# Fitting a minibinder to a Deinococcus bacteriophage protein

How does a small helical protein grip a surface made largely of loops? This site, on a bacteriophage protein from Deinococcus, mixes oily phenylalanine rings with charged aspartates and lysines. A binder has to cover the rings while leaving the charges with partners or access to water.

We follow a 93-residue minibinder as a script makes substitutions, each time in the running best. Every structure and binding outcome here is computed, and none is measured.

The target sequence: MAISMQSSKGQSSGDTNRFEGDPGTYVFTLKEIIIDEGSDFDDKTKTFPQARLVWEDQDGDTFSDSFVRIPLGFRLNDKAKWTNRLSALVGRPLTDDDAARVSIDLGPDIQSYDDLAAAVGEVTDSGRKAFLKVLALDFDGETLFGRAAQLTLGVNAKGYNTCAAAGASPMPTSGGKKKKAPAATGEAEPLMTAPSAPPARRNPSGDADYGY

The starting binder: SNFSEELLKQIFSLLDQLSDSPQVIFWKDEAKHAFRKAYKKAKKSGSKKVAKKEFKKAFRKAKKLYEDLFPDSGPDSGKKFFNKLRDILIKNQ

Folding the sequences together gives this model.
């Protein structure tokens, strides 16, 4: 009966383990996606579901990849952050023809984009806007959670890392397009030299000319 | 107050008219940072030519960030706001 769950909950999991790095490219795995309500630049009443992707590095430090609009109807338009992040996790550029191969589970009450938009538009009894955790995200039946991608990060005016709309890219692979030389050296040469961990947390040119 | 300070005040007054949604606040903070940087460079130089160049550079950075944060917006989204911002930079010269 006396489980100290509250003491565990009292520690914000994000604050002490937040990823902090100089502008550069880093390897992260997708840990979690939270969807809430976003709004248009000019018109606060024009709303849409938007995601925050929680990425985790090899040390367990997290990067919050925020303001990722969920495109209308779960379409995969080529300018969307959503499409860029999914493409990186899948390992290739996705197009709208790939949209039907993406499966997202938001629970039994959310069966469509319109259901999602309505759900995140609700205000809770405490006056806070609703949010949803993504229960599953699959491409061709295989989970995207726990997959790695390269994120090119900048640093914003408040000192937090950011990732631009096109800032995610796939991990290098050992297969596919590595058959430049015939098979002689192509035996499962993994891209085991995945981009090394970024060397420095400090970058002398880390102000407004980063990745934006 | 000098030319660059008055220009910065007009820009910030316009930025502060935007809504308080989290995504707009994020954009506004970044835009303010870019314009403060332009102001500092302009003040150091003492040149109106440098001021125009640096504020125009900051405008382009703010516009690019808007396009990055609001990529699925309709063709008219933000248009009136950025036209007003551009007018401040051009017509106050």
């Amino acid at each position: 009966m006396a489980i100290s769950m509250q003491s565990s909950k009292g520690q914000s999991s994000g604050d002490t383990n937040r990823f902090e790095g100089d502008p550069g490219t880093y390897v992260f795995t997708l840990k979690e996606i939270i969807i809430d309500e976003g709004s248009d630049f000019d018109d606060k009443t024009k709303t849409f579901p938007q995601a925050r992707l929680v990425w985790e590095d090899q040390d367990g430090d997290t990067f919050s990849d925020s303001f990722v609009r969920i495109p209308l109807g779960f379409r995969l338009n080529d300018k969307a952050k959503w499409t860029n992040r999914l493409s990186a996790l899948v390992g290739r550029p996705l197009t709208d023809d790939d949209a039907a191969r993406v499966s997202i589970d938001l629970g039994p009450d959310i069966q469509s984009y319109d259901d999602l938009a309505a759900a995140v538009g609700e205000v809770t009894d405490s006056g806070r806007k609703a949010f949803l955790k993504v229960l599953a995200l699959d491409f061709d039946g295989e989970t995207l959670f726990g997959r790695a991608a390269q994120l090119t990060l900048g640093v914003n005016a408040k000192g937090y890392n950011t990732c631009a709309a096109a800032g995610a890219s796939p991990m290098p692979t050992s297969g596919g397009k590595k058959k430049k030389a015939p098979a002689a050296t192509g035996e499962a040469e993994p891209l085991m030299t995945a981009p090394s961990a970024p060397p420095a947390r400090r970058n002398p040119s880390g102000d407004a000319d980063y990745g934006y | 107050s000098n030319f660059s300070e008055e220009l910065l005040k007009q820009i910030f007054s316009l930025l502060d008219q935007l809504s308080d949604s989290p995504q707009v606040i994020f954009w506004k903070d970044e835009a303010k940072h870019a314009f403060r940087k332009a102001y500092k460079k302009a003040k150091k130089s003492g040149s109106k030519k440098v001021a125009k160049k640096e504020f125009k550079k900051a405008f382009r950075k703010a516009k690019k960030l808007y396009e990055d944060l609001f990529p699925d917006s309709g063709p008219d989204s933000g248009k009136k706001f950025f036209n007003k911002l551009r007018d401040i930079l051009i017509k106050n010269q």

At the start, binder residues including L18, V24, W27, Y66 and F70 surround the target's F41. The binder's second helix also runs past the target's F67, A157 and K158, while its third reaches the target's A164 and A165.

## Around the target's F41

What happens with W to Y at position 27, where the binder's second helix rests a tryptophan against the target's F41? The predicted effect is positive, and this design becomes the running best. Tyrosine still meets F41, although the binder's F82 loses contact with that ring. The smaller aromatic side chain may fit this crowded spot more comfortably.

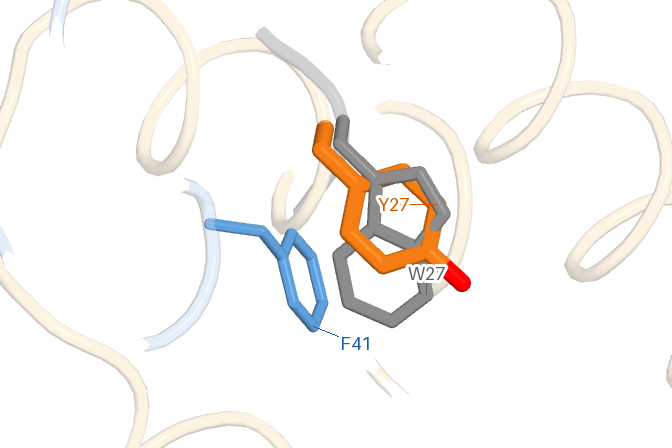
W to Y at position 27 beside the target's F41, with the old side chain gray, the new one orange and the target blue. The close-ups each come from a single predicted structure, whose polar contacts are dashed; some don't hold up in repeat predictions, and the text doesn't count them.

How about D to T at position 20 together with S to Y at position 77? Both lie in binder loops: D20 forms a salt bridge with the target's K44, and S77 grazes the target's D40, F41 and D42. The pair is predicted to impair binding severely and is dropped. The binder can no longer be placed reliably, so there are no new contacts to interpret. Lost charge or added bulk could be responsible.

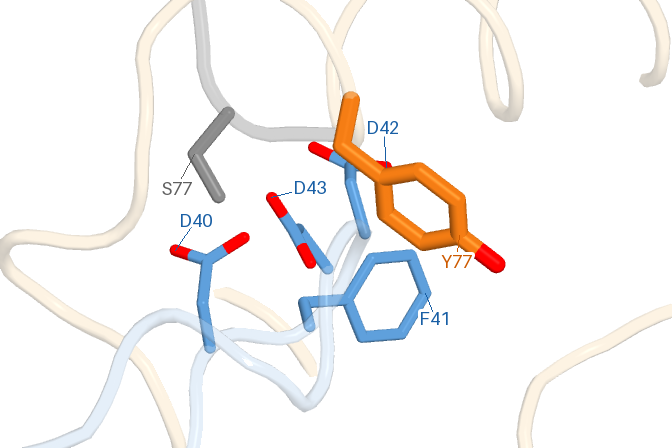
S to Y at position 77, laid onto the earlier design's pose near the target's D40, F41, D42 and D43.

What does Y to K at position 66 do, replacing a third-helix ring that lies against the target's F41? It is predicted to improve binding and is carried forward. Lysine keeps the F41 contact, and the binder shifts so that its P71 meets the target's A165. Lysine's flexible hydrocarbon stem can cover a ring while its charged tip stays in water, which may let the binder settle better.

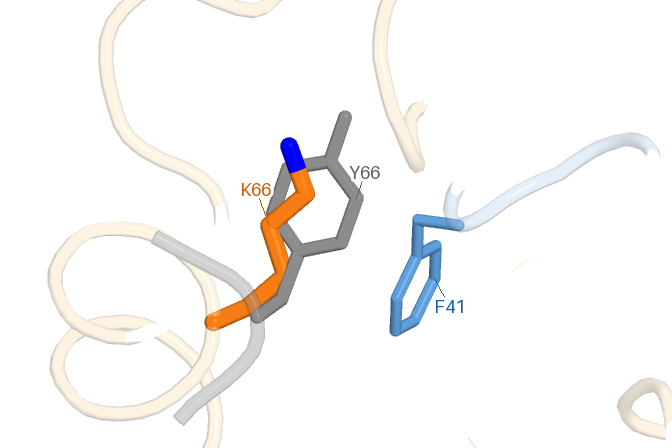
Y to K at position 66 beside the target's F41.

What if H to K at position 33 comes with K to F at position 66? The binder's H33 sits against the target's A157, and K66 against the target's F41. The predicted effect is strongly negative, so the running best stands. No dependable bound arrangement emerges. A rigid ring at 66 might undo the benefit of lysine, or a positive charge at 33 might be unwelcome near the target's K158.

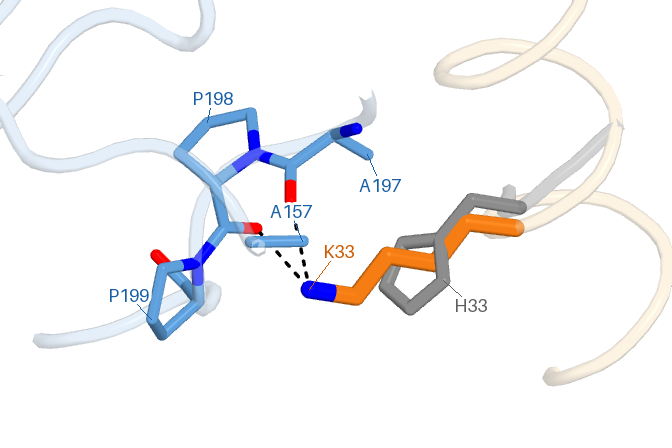
H to K at position 33, with the target's A157, A197, P198 and P199.

## The binder's loops and helical faces

How does the binder respond to P to G at position 71 plus S to D at position 77? In this loop, P71 contacts the target's A165, while S77 brushes the target's F41 and D42. The design is predicted to impair binding greatly and is set aside. In the shifted complex, G71 only skims the target's K79 and A165, and D77 sits near the target's D40, another negative charge. Both a floppier loop and repulsion are plausible causes.

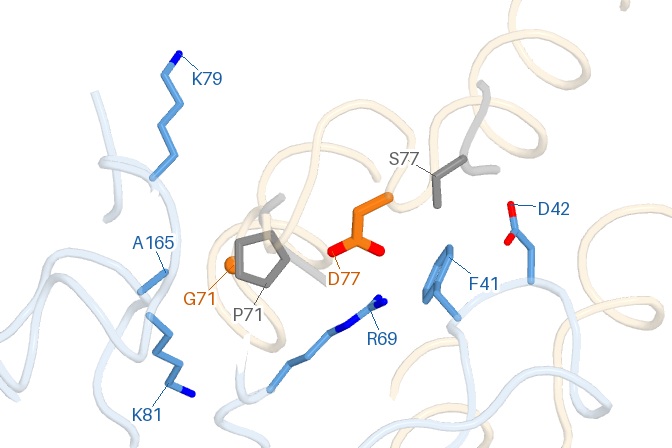
P to G at position 71 and S to D at position 77, with target residues including F41, D42, K79 and A165.

What follows from P to E at position 22 and K to Y at position 66? The binder's P22, in the second helix, has no consistent partner, and K66 touches the target's F41. A large negative effect is predicted, and neither substitution is kept. Y66 meets F41, while E22 reaches the target's F67 but approaches its like-charged D36. The binder shifts, and its D68 and P71 lose their hold on the target's A164 and A165. Repulsion, the restored ring or both may be to blame.

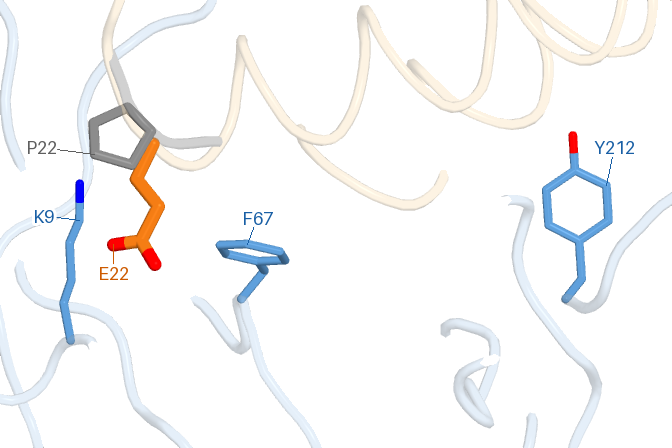
P to E at position 22, with the target's K9, F67 and Y212.

With lysine at 66, what is the effect of Y to W at position 27, where tyrosine leans on the target's F41? The reversal is predicted to impair binding, so tyrosine stays. Tryptophan touches F41, and the binder's F82 regains its contact there. Extra contact need not mean a better fit, and the smaller ring again seems to suit this space.

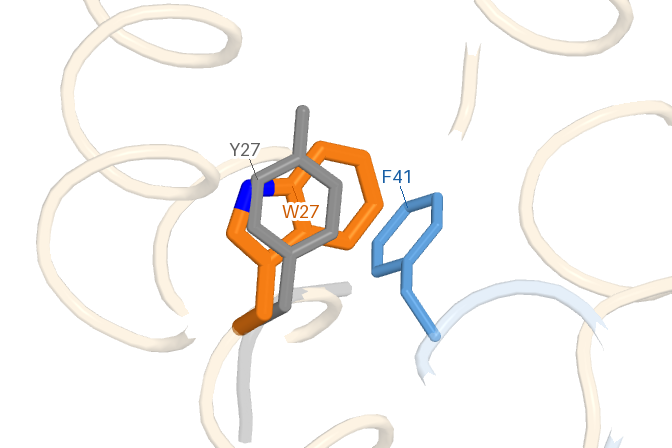
Y to W at position 27 beside the target's F41.

Does K to F at position 61 matter, given that this third-helix lysine lies against the target's L191? Predicted binding is about the same, and the running best is unchanged. Phenylalanine finds no lasting partner, and the binder shifts, bringing its F26 against the target's N156. Position 61 probably contributes little to the interface.

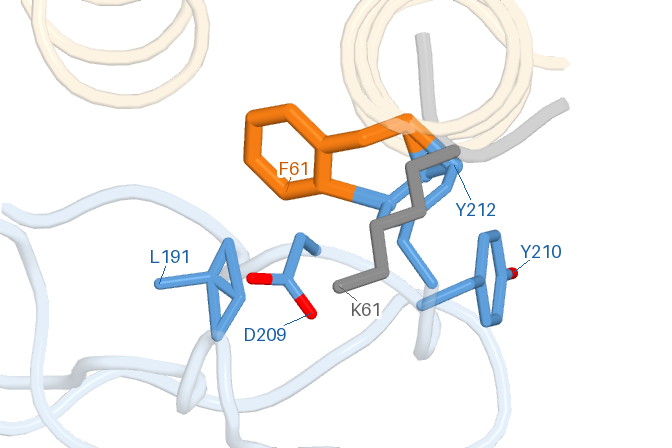
K to F at position 61, with the target's L191, D209, Y210 and Y212.

What about Q to I at position 23 with K to Y at position 37, both in the second helix? Q23 contacts the target's F67, whereas K37 has no regular partner. The predicted effect is roughly neutral, and the pair is not retained. I23 still meets F67, and Y37 remains unengaged. The binder moves, gaining contacts with the target's D40 and R69 while its D68 lets go of the target's A164 and A165. These gains and losses may cancel.

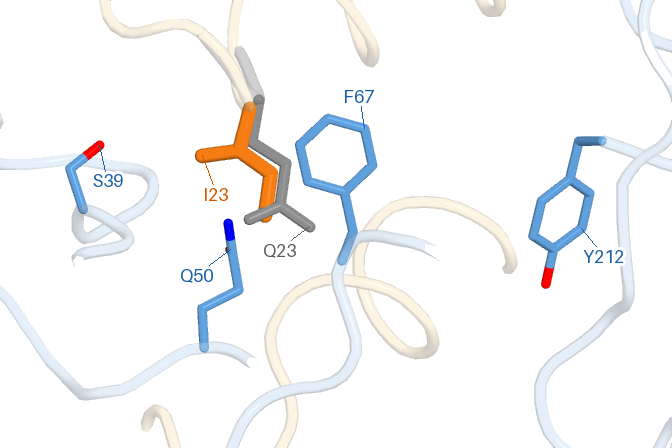
Q to I at position 23, with the target's S39, Q50, F67 and Y212.

## Near the target's K44, F67 and A165

Where do S to P at position 19 and L to Q at position 69 lead? The binder's loop residue S19 touches the target's K44, and its third-helix L69 only brushes the target's F67. Together they are predicted to improve binding, giving a new running best. P19 lies against the target's F41, D42 and K44, while Q69 has no stable contact. Proline might steady the loop, or glutamine might suit an exposed spot better than leucine. This design cannot separate the two.

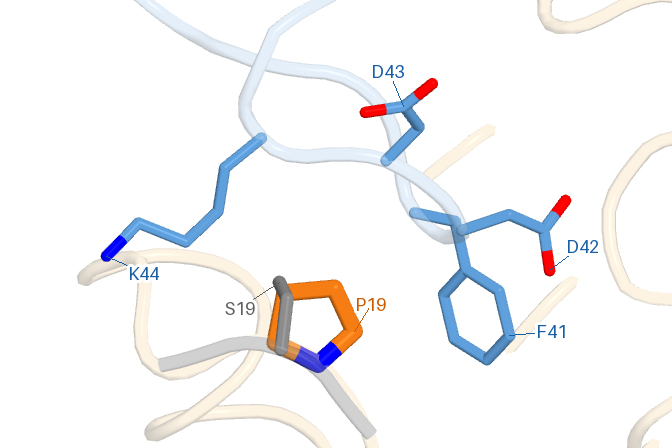
S to P at position 19, with the target's F41, D42, D43 and K44.

How does F to M at position 26 fare, where a second-helix ring touches the target's F67 and N156? Predicted binding hardly changes, so the running best keeps phenylalanine. Methionine holds F67 but not N156. Elsewhere, the binder's P71 reaches the target's K81, and its S21 loses a hydrogen bond to the target's S39. A flexible hydrophobic chain apparently serves about as well as a ring here.

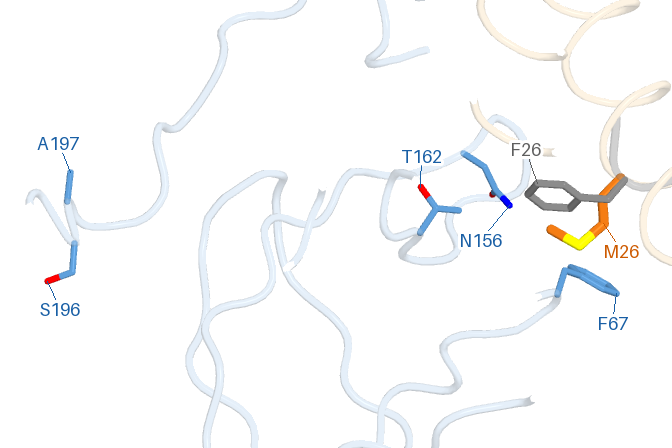
F to M at position 26, with target residues including F67, N156 and T162.

What comes of D to K at position 68? This third-helix aspartate rests against the target's A164 and hydrogen-bonds to the backbone of its A165. The charge reversal is predicted to impair binding sharply and is discarded. Lysine makes no persistent contact, and gains elsewhere do not compensate. A short carboxylate can accept a hydrogen bond from a backbone amide, which lysine's side chain cannot, so the substitution likely removes an anchor.

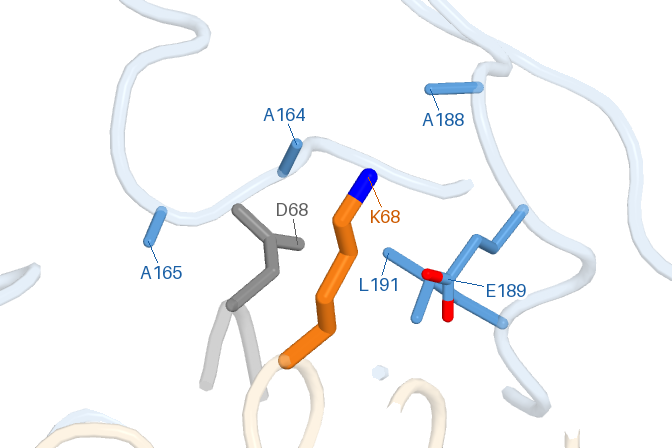
D to K at position 68, with target residues including A164 and A165.

And D to Y at position 20, where the binder's loop aspartate now only grazes the target's K44? Here the predicted effect is negative, and aspartate remains. Tyrosine also just grazes K44, while the binder's S21 loses its hydrogen bond to the target's S39 and its F26 leaves the target's N156. A negative charge near K44 may help even without close contact.

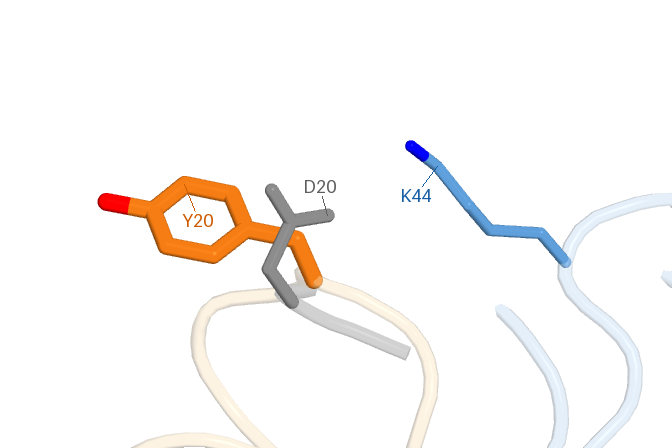
D to Y at position 20 beside the target's K44.

What happens when P to S at position 19 accompanies F to M at position 26? The binder's P19 touches the target's F41, D42 and K44, and its F26 touches the target's F67 and N156. The predicted effect is positive, and both substitutions enter the running best. S19 only skims F41 and K44, M26 keeps F67, and a shift brings the binder's P71 against the target's K81. Since methionine alone is about neutral, serine appears to help in its company, perhaps by letting the loop adjust. The contacts themselves do not explain the gain.

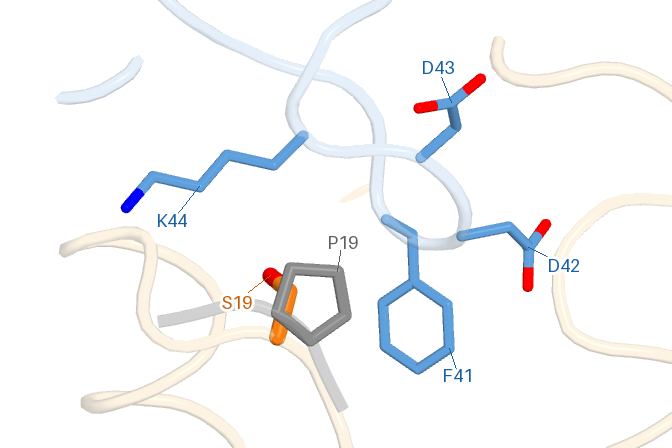
P to S at position 19, with the target's F41, D42, D43 and K44.

How do P to V at position 75 and S to Y at position 77 play out? In this binder loop, P75 has no consistent partner, and S77 lightly touches the target's F41 and D42. The pair is predicted to impair binding heavily and is not kept. V75 stays unengaged, and Y77 meets the target's D40. The binder shifts, losing the hydrogen bond from its D68 to the target's A165. Bulk at 77 or the loss of proline's rigidity may unseat it.

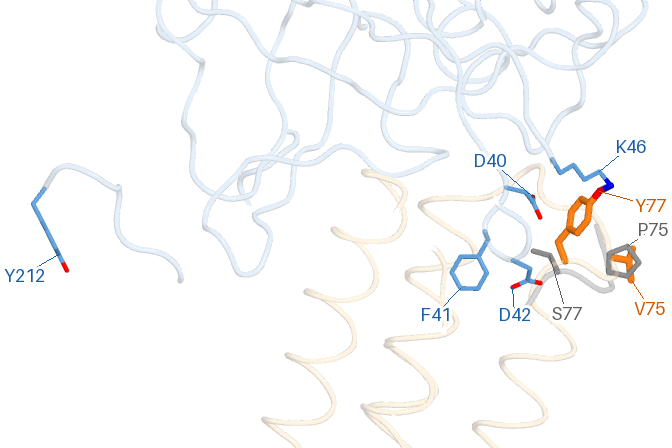
S to Y at position 77 and P to V at position 75, with target residues including D40, F41, D42 and K46.

## The whole interface

The best design overall carries F to M at position 26, W to Y at position 27, Y to K at position 66 and L to Q at position 69. Together these are predicted to improve binding greatly over the start, and the interface is modelled with confidence.

Its sequence: SNFSEELLKQIFSLLDQLSDSPQVIMYKDEAKHAFRKAYKKAKKSGSKKVAKKEFKKAFRKAKKLKEDQFPDSGPDSGKKFFNKLRDILIKNQ

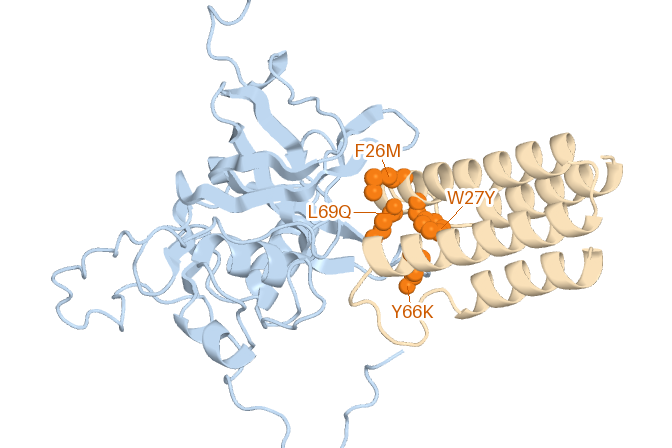
The final complex, with the target pale blue, the binder pale orange and side chains that differ from the start as orange spheres.

The predictions favor a snug enclosure of the target's F41 by the binder's L18, V24, Y27, K66 and F70. Tyrosine is preferred to tryptophan at 27, and lysine to tyrosine at 66. The target's F67 seems more tolerant, accepting phenylalanine or methionine at binder position 26.

Around this core, the predictions favor aspartate at binder position 68, for the backbone of the target's A165, and at 20, near the target's K44. The binder's D29 also pairs with the target's K158, and its E30 and H33 meet the target's A157, though none of those is tested alone.

They argue against lysine at 68 and tyrosine at 20. More tentatively, because the evidence comes from paired substitutions, they favor keeping the binder's prolines at 22, 71 and 75, leaving 77 small and neutral, and avoiding new acids beside the target's D36 and D40.